User: Which surface of the target, a DUF2487 family protein, does this minibinder cover?

Target: MKWTKQDLQQYVQAKEYIDTIILPLIPFHFLTDSSLEKDAFQREVLSVFIRELEKEITGRVMLCPDYNYLKSADKKTEVVRINSWVENIRSQPFDHFFFITADSGWKKFDQAMQGTLIWNPHIVTESMQAREKQSVVHSQVQQVGELIRSYWQDDK

Starting binder: MKENLIEQALQAIVEVNANPNDQVAIDVAEEFDKLLEVLADAKKASDYKKALKIIEKILKIAKKGPSDYAKKIKKTSKKLIKDAKKAIKEHQ

In silico complex, binder last:
Amino acid sequence: MKWTKQDLQQYVQAKEYIDTIILPLIPFHFLTDSSLEKDAFQREVLSVFIRELEKEITGRVMLCPDYNYLKSADKKTEVVRINSWVENIRSQPFDHFFFITADSGWKKFDQAMQGTLIWNPHIVTESMQAREKQSVVHSQVQQVGELIRSYWQDDK
Amino acid sequence: MKENLIEQALQAIVEVNANPNDQVAIDVAEEFDKLLEVLADAKKASDYKKALKIIEKILKIAKKGPSDYAKKIKKTSKKLIKDAKKAIKEHQ
Repeated sequence: MKWTKQDLQQYVQAKEYIDTIILPLIPFHFLTDSSLEKDAFQREVLSVFIRELEKEITGRVMLCPDYNYLKSADKKTEVVRINSWVENIRSQPFDHFFFITADSGWKKFDQAMQGTLIWNPHIVTESMQAREKQSVVHSQVQQVGELIRSYWQDDK
Repeated sequence: MKENLIEQALQAIVEVNANPNDQVAIDVAEEFDKLLEVLADAKKASDYKKALKIIEKILKIAKKGPSDYAKKIKKTSKKLIKDAKKAIKEHQ
């Protein structure tokens, strides 16, 4: 499920089945003109990955709106804000919180976050053939999907 | 060849995510990120030579750790070294 009018109508009737939050950690910036197009492309690829991941593991997952942060932001400060989002969302009966990032810089804050950090690195490039892009995204979706399912199996 | 290297590196990253508090996992995550960036645009022998240097660095980092994760990364790194050397030869 996604945070949309249509899906939230169904969510209200299915809360016992939707126990997992996905919160995408999405960077943006206006730092360097030469990197704007590349970094915007990488954000678009991450959005495609997140969308395909929700489809792969549909039935237990609520995909939240993106947590947008400045690329230059102090991640220690961002962790405090992200945890306040988690505390608010816990007003509903969610058992699992997954933070999805393409930025390995988050891994050193993993223990401070009130959920599970999943790193999905940037691989797809503009120069790749369309078939190659799809194959890489599919492989990433399958691997992260299996990882999330393993956390569900440990949920006892 | 390139796709095979990428998939093997991605499979190792599953272990990075499963072991978030392991210092080896933190250290190799940065190097795997660099490796995957190089492999994504790899076209010629010099690109695969650069990839090989990064994989050798990952192996060196993994040898420092006694954990089960470090052992798995050592095994994957040795296979990646073999396949990267083959890719270099094929692109000469």

Advisor: It covers the target's strand from L117 to N120, the following loop and the neighbouring helices. Every structure here, and every gain, loss or tie, is a computational estimate rather than a measurement.

User: Summarise what the binder mutations K2M+Q8L do to binding.

Advisor: Predicted binding is greatly enhanced. The starting binder has no reliable placement, whereas this variant settles with M2, in helix 1, against target M128, plausibly a favorable hydrophobic pairing. L8 makes no lasting contact, though either mutation could be responsible. This becomes the current lead.

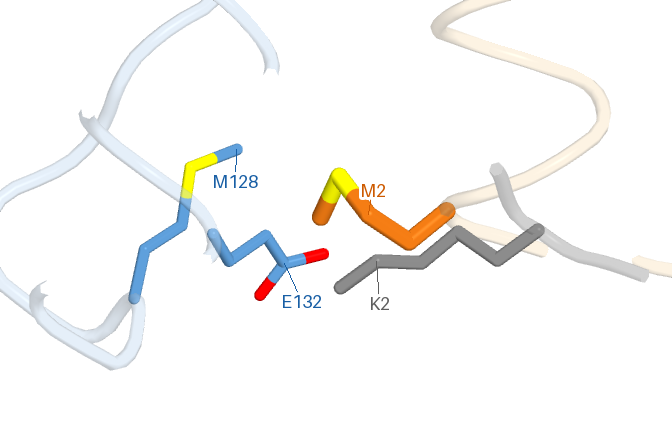
K2M near target M128 and E132, with the old side chain gray, the new one orange and target residues blue. Here and below, any dashes link polar atoms that lie close in one sampled model; the text counts only contacts that most of the models share.

User: Would A18T+A45V help or hurt?

Advisor: Neither, by prediction, so the lead stays. T18 in helix 1 only grazes target L147, position 45 in helix 3 stays clear, and binder N21 loses a backbone hydrogen bond to target D110.

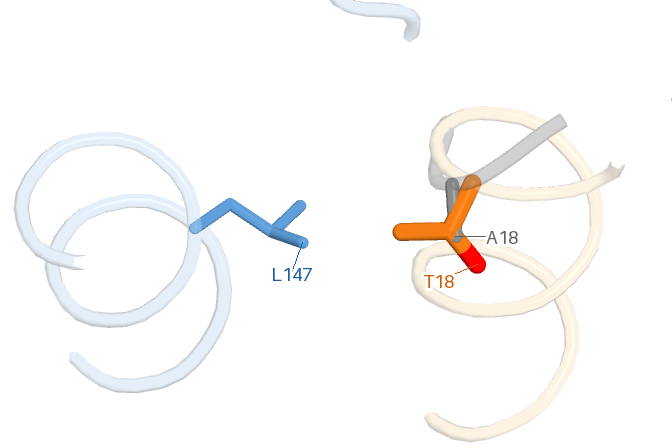
A18T with target L147.

User: Does E7K+K50E enhance binding?

Advisor: No, modelled binding is essentially unaltered. These charge reversals in helices 1 and 3 involve no steady target contact, before or after, and are not kept.

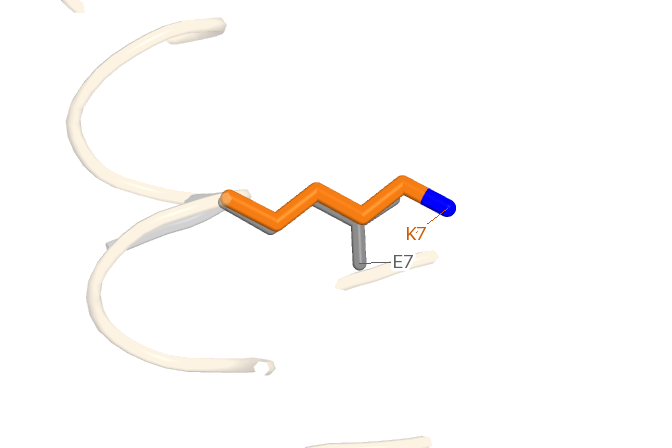
E7K, with no target residue close enough to draw.

User: Should A62M+K64N bind worse than the current lead?

Advisor: No, it should bind about as well. Both helix 3 positions remain off the interface, and the lead is unchanged.

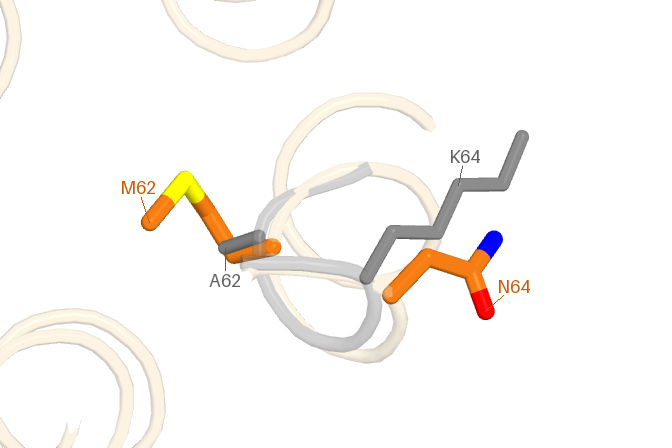
A62M+K64N, with no target residue close enough to draw.

User: With A18T+G65Q+K78R, would binding suffer?

Advisor: No, it is predicted to improve, making this the current lead. T18 again grazes target L147, while loop residue Q65 and helix 4's R78 make no steady contact. Elsewhere, binder L10 and D22 gain hydrogen bonds to target Q143 and Q111, respectively, while N21 and L36 lose contacts. The cause is unclear, especially as A18T appeared in an earlier tie.

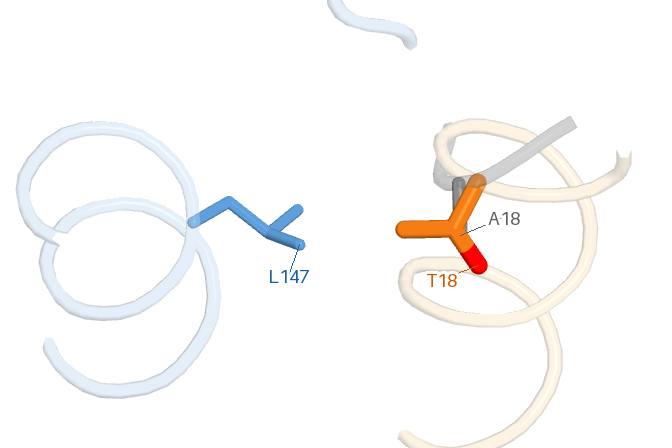
A18T beside target L147.

User: What is the consequence of I6V+A25E+E37K?

Advisor: Sharply reduced predicted binding, with no dependable pose left. In the lead, I6 packs against target V136, while helix 2's A25 brushes target K107 and E37 forms a salt bridge with target K38. Valine shortens a hydrophobic contact and lysine could repel K38, but neither explanation is isolated.

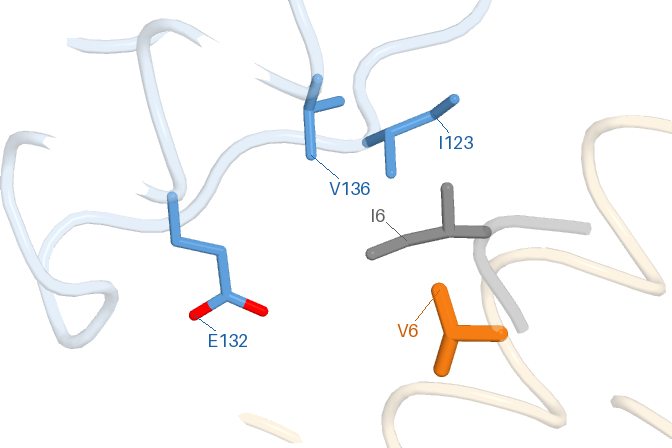
I6V laid onto the earlier design's pose, with target I123, E132 and V136.

User: Is D68E+Y69L a help or a hindrance?

Advisor: Neither, in the model, and it is not kept. In helix 4, position 68 stays out of contact and leucine gives up Y69's faint touch on target Q143. The hydrogen bonds from binder L10 and D22 also vanish, suggesting they are dispensable.

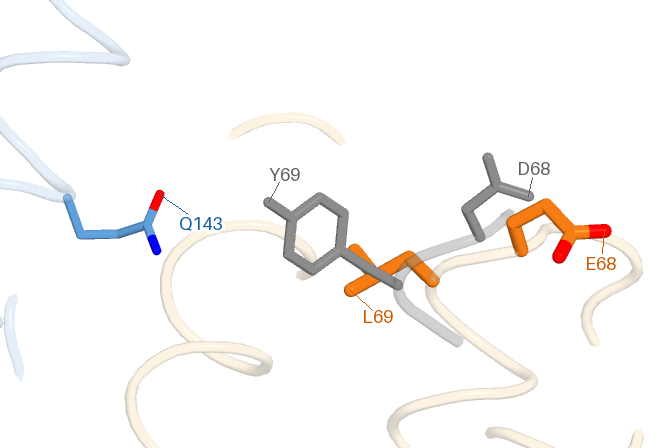
D68E+Y69L with target Q143.

User: Does E37L+D41N strengthen binding?

Advisor: No, predicted binding falls steeply. Both helix 2 acids form salt bridges with target K38, which neutral replacements cannot do. L37 loses contact, N41 rests on target T125, and binder D33 loses its hydrogen bond to target W119. Lost charge pairing is a likely cause.

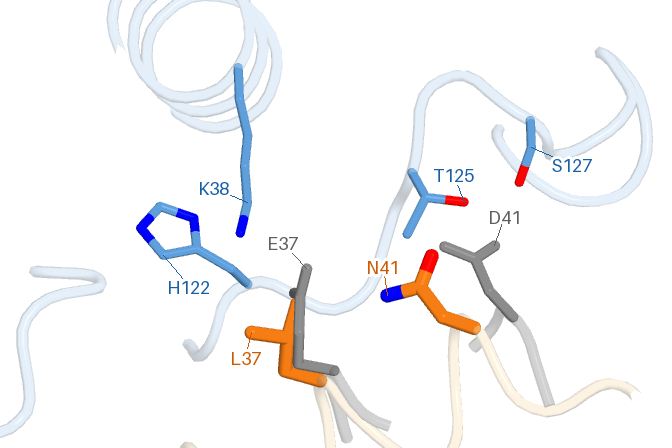
E37L+D41N, with the old binder laid onto the new pose, near target K38, H122, T125 and S127.

User: Should A12Q+E37M bind worse than the current lead?

Advisor: Yes, it is expected to be far worse. Q12 in helix 1 still packs against target W119, as alanine did, but M37 merely skims target K38. The missing salt bridge may matter, as may placing a larger, polar group against tryptophan.

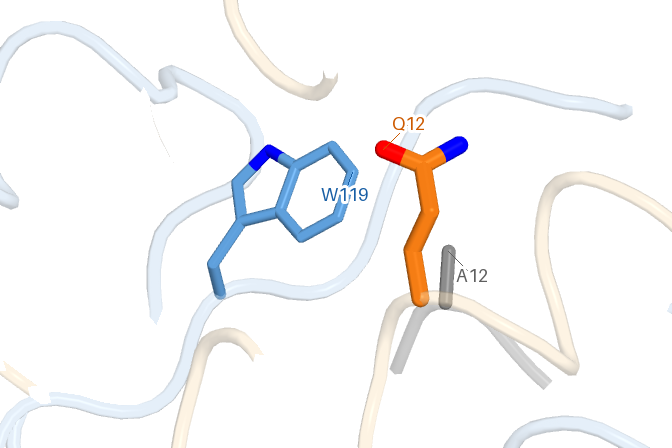
A12Q with target W119.

User: Would binding suffer with N17S+D41L?

Advisor: Yes, by prediction it would. N17 in helix 1 packs against target I118, W119 and L147 and hydrogen-bonds to W119's backbone. The shorter serine makes only glancing contacts, and L41 gives up the salt bridge to target K38. Either loss could account for the decline.

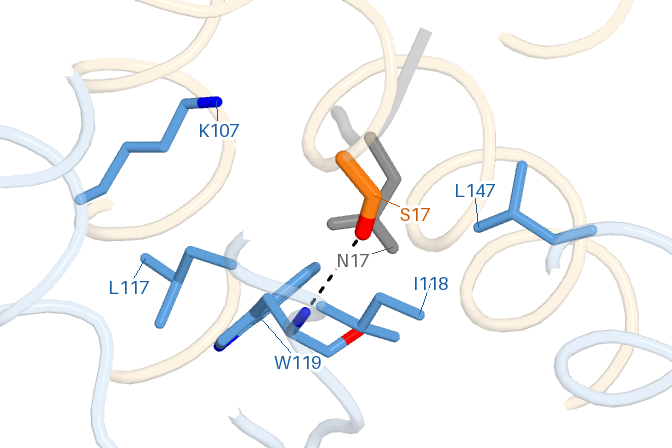
N17S with target K107, L117, I118, W119 and L147.

User: Sum up the effect of F32Y+E37W.

Advisor: Computed binding is greatly reduced. In helix 2, Y32 keeps phenylalanine's packing on target W119 and adds packing on target P121 and a hydrogen bond to target H122's backbone. W37 lies against target S35 and K38, without the salt bridge. Helix 1's contacts also shift, and the additions apparently fail to offset the losses.

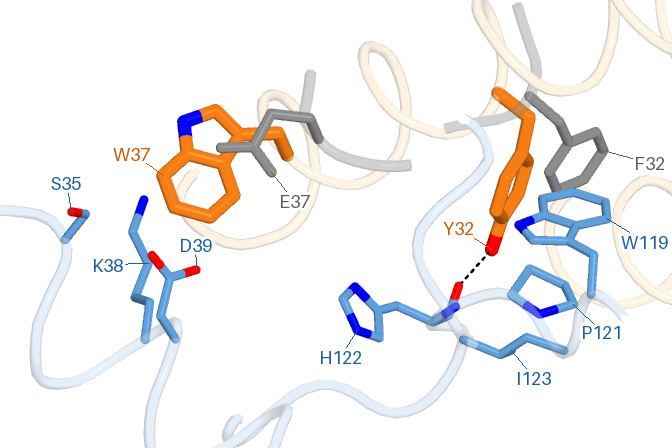
F32Y+E37W with target S35, K38, D39, W119, P121, H122 and I123.

User: Would N19R+I61L help or hurt?

Advisor: It is predicted to help, and becomes the current lead. Loop position 19, previously without steady contact, gains a backbone hydrogen bond with target K107, while L61 in helix 3 stays clear. Binder N21 regains target D110 and Q111 as D22 lets go of Q111. A better-seated loop is plausible, though the mutations are not separated.

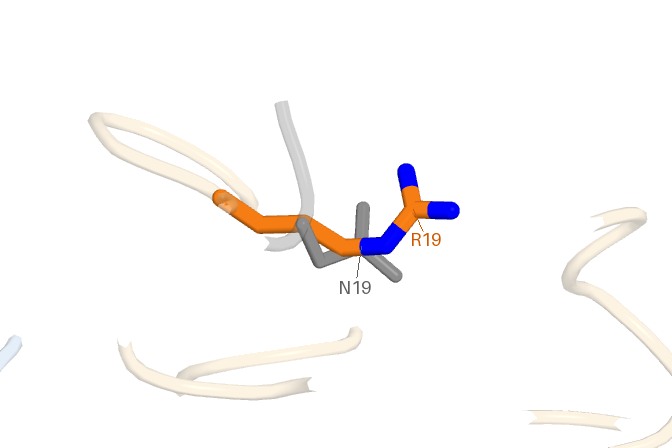
N19R, with no target residue close enough to draw.

User: Does P20D+E30L+L36F enhance binding?

Advisor: No, predicted binding hardly moves, so the lead stands. In helix 2, L30 packs more closely on target S104, and F36 trades target P121 for Q42, H122, I123 and T125. However, D20 puts a negative charge beside target D110, and binder N21 loses its bond there. The effects may cancel.

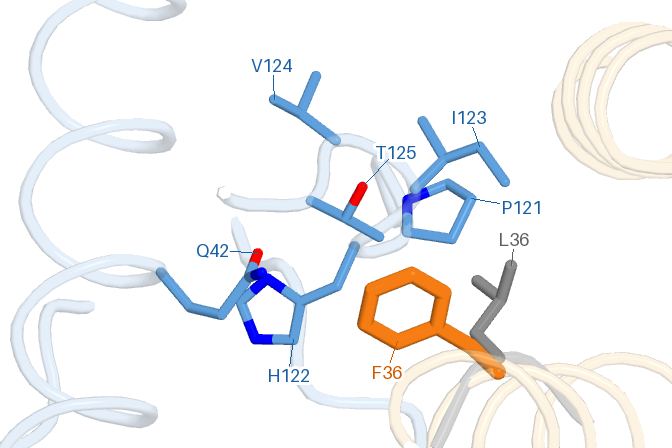
L36F with target Q42, P121, H122, I123, V124 and T125.

User: Should P20G+A40G bind worse than the current lead?

Advisor: Yes, the prediction is worse. G20 gains a backbone hydrogen bond with target K107, but binder R19 and N21 lose theirs, and G40 drops alanine's light contact with target T125. Glycine's flexibility may loosen the loop, helix 2 or both.

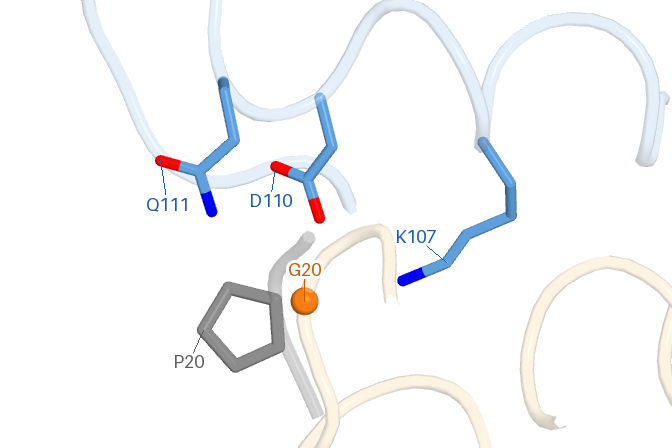
P20G with target K107, D110 and Q111.

User: If R19A+I26T were made, would binding suffer?

Advisor: Yes, heavily, according to the model. A19 only brushes target K107, without the hydrogen bond. In helix 2, I26 packs on target K107 and K108, while the smaller, more polar threonine keeps only K108. Binder V16 also loses packing on K107, so a weakened hold around this lysine may be responsible.

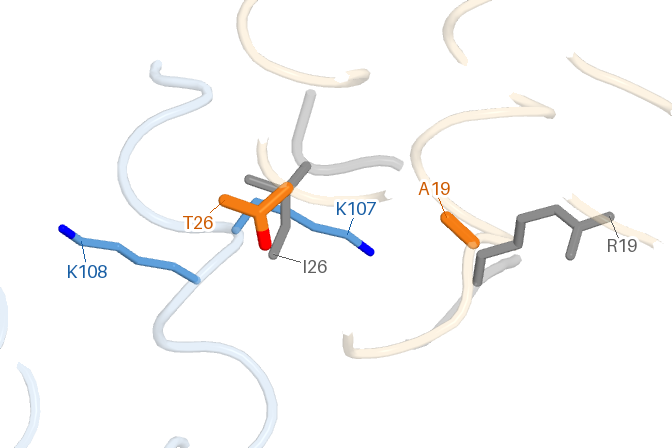
R19A+I26T with target K107 and K108.

User: What does E30Q+D33N do to binding?

Advisor: Predicted binding is reduced. Position 30 skims target S104 either way. N33 keeps hydrogen bonds to target S104 and W119 and removes the like-charge pairing with target D103, but loses packing on S104 and switches its backbone partner from S104 to target A102. These contacts don't clearly explain the drop.

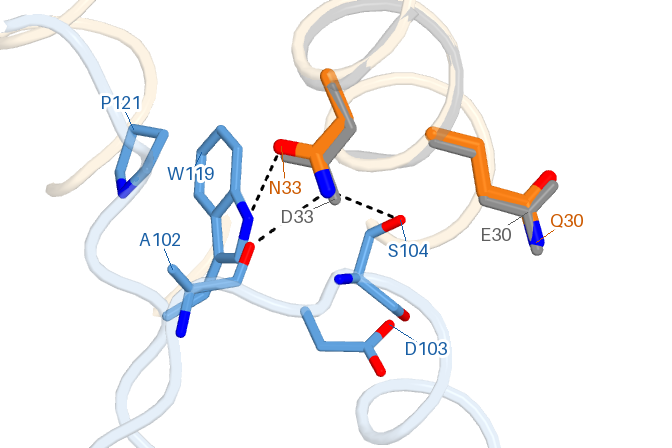
E30Q+D33N with target A102, D103, S104, W119 and P121.

User: Which design comes out best?

Advisor: The one carrying K2M+Q8L+A18T+N19R+I61L+G65Q+K78R, which has a confidently modelled interface and far better predicted binding than the start.

Final binder: MMENLIELALQAIVEVNTRPNDQVAIDVAEEFDKLLEVLADAKKASDYKKALKIIEKILKLAKKQPSDYAKKIKKTSRKLIKDAKKAIKEHQ

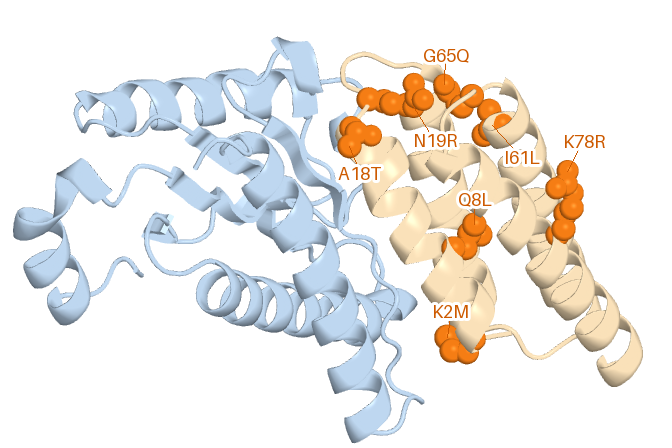
The final complex, with the target pale blue, the binder pale orange and side chains that differ from the start as orange spheres.

User: What does this target want from a binder?

Advisor: The predictions favor a hydrophobic face on helix 1: M2 on target M128, I6 on target V136, and A9, L10, I13 and V14 along target I123, P121 and the helix bearing Q143. Binder A12, V16, A29 and F32 surround target W119, with N17 and D33 supplying hydrogen bonds to it. Around target K107, they favor R19, proline at 20 and a bulky hydrophobe at 26.

They also favor acids at binder positions 37 and 41, near target K38. Every variant replacing either fares worse, although only D41's salt bridge appears in the final model.

Avoid removing those acids, shrinking side chains at 6, 17, 19 or 26, or introducing glycine at 20 and 40. Because mutations always come in groups, each of these preferences is an inference.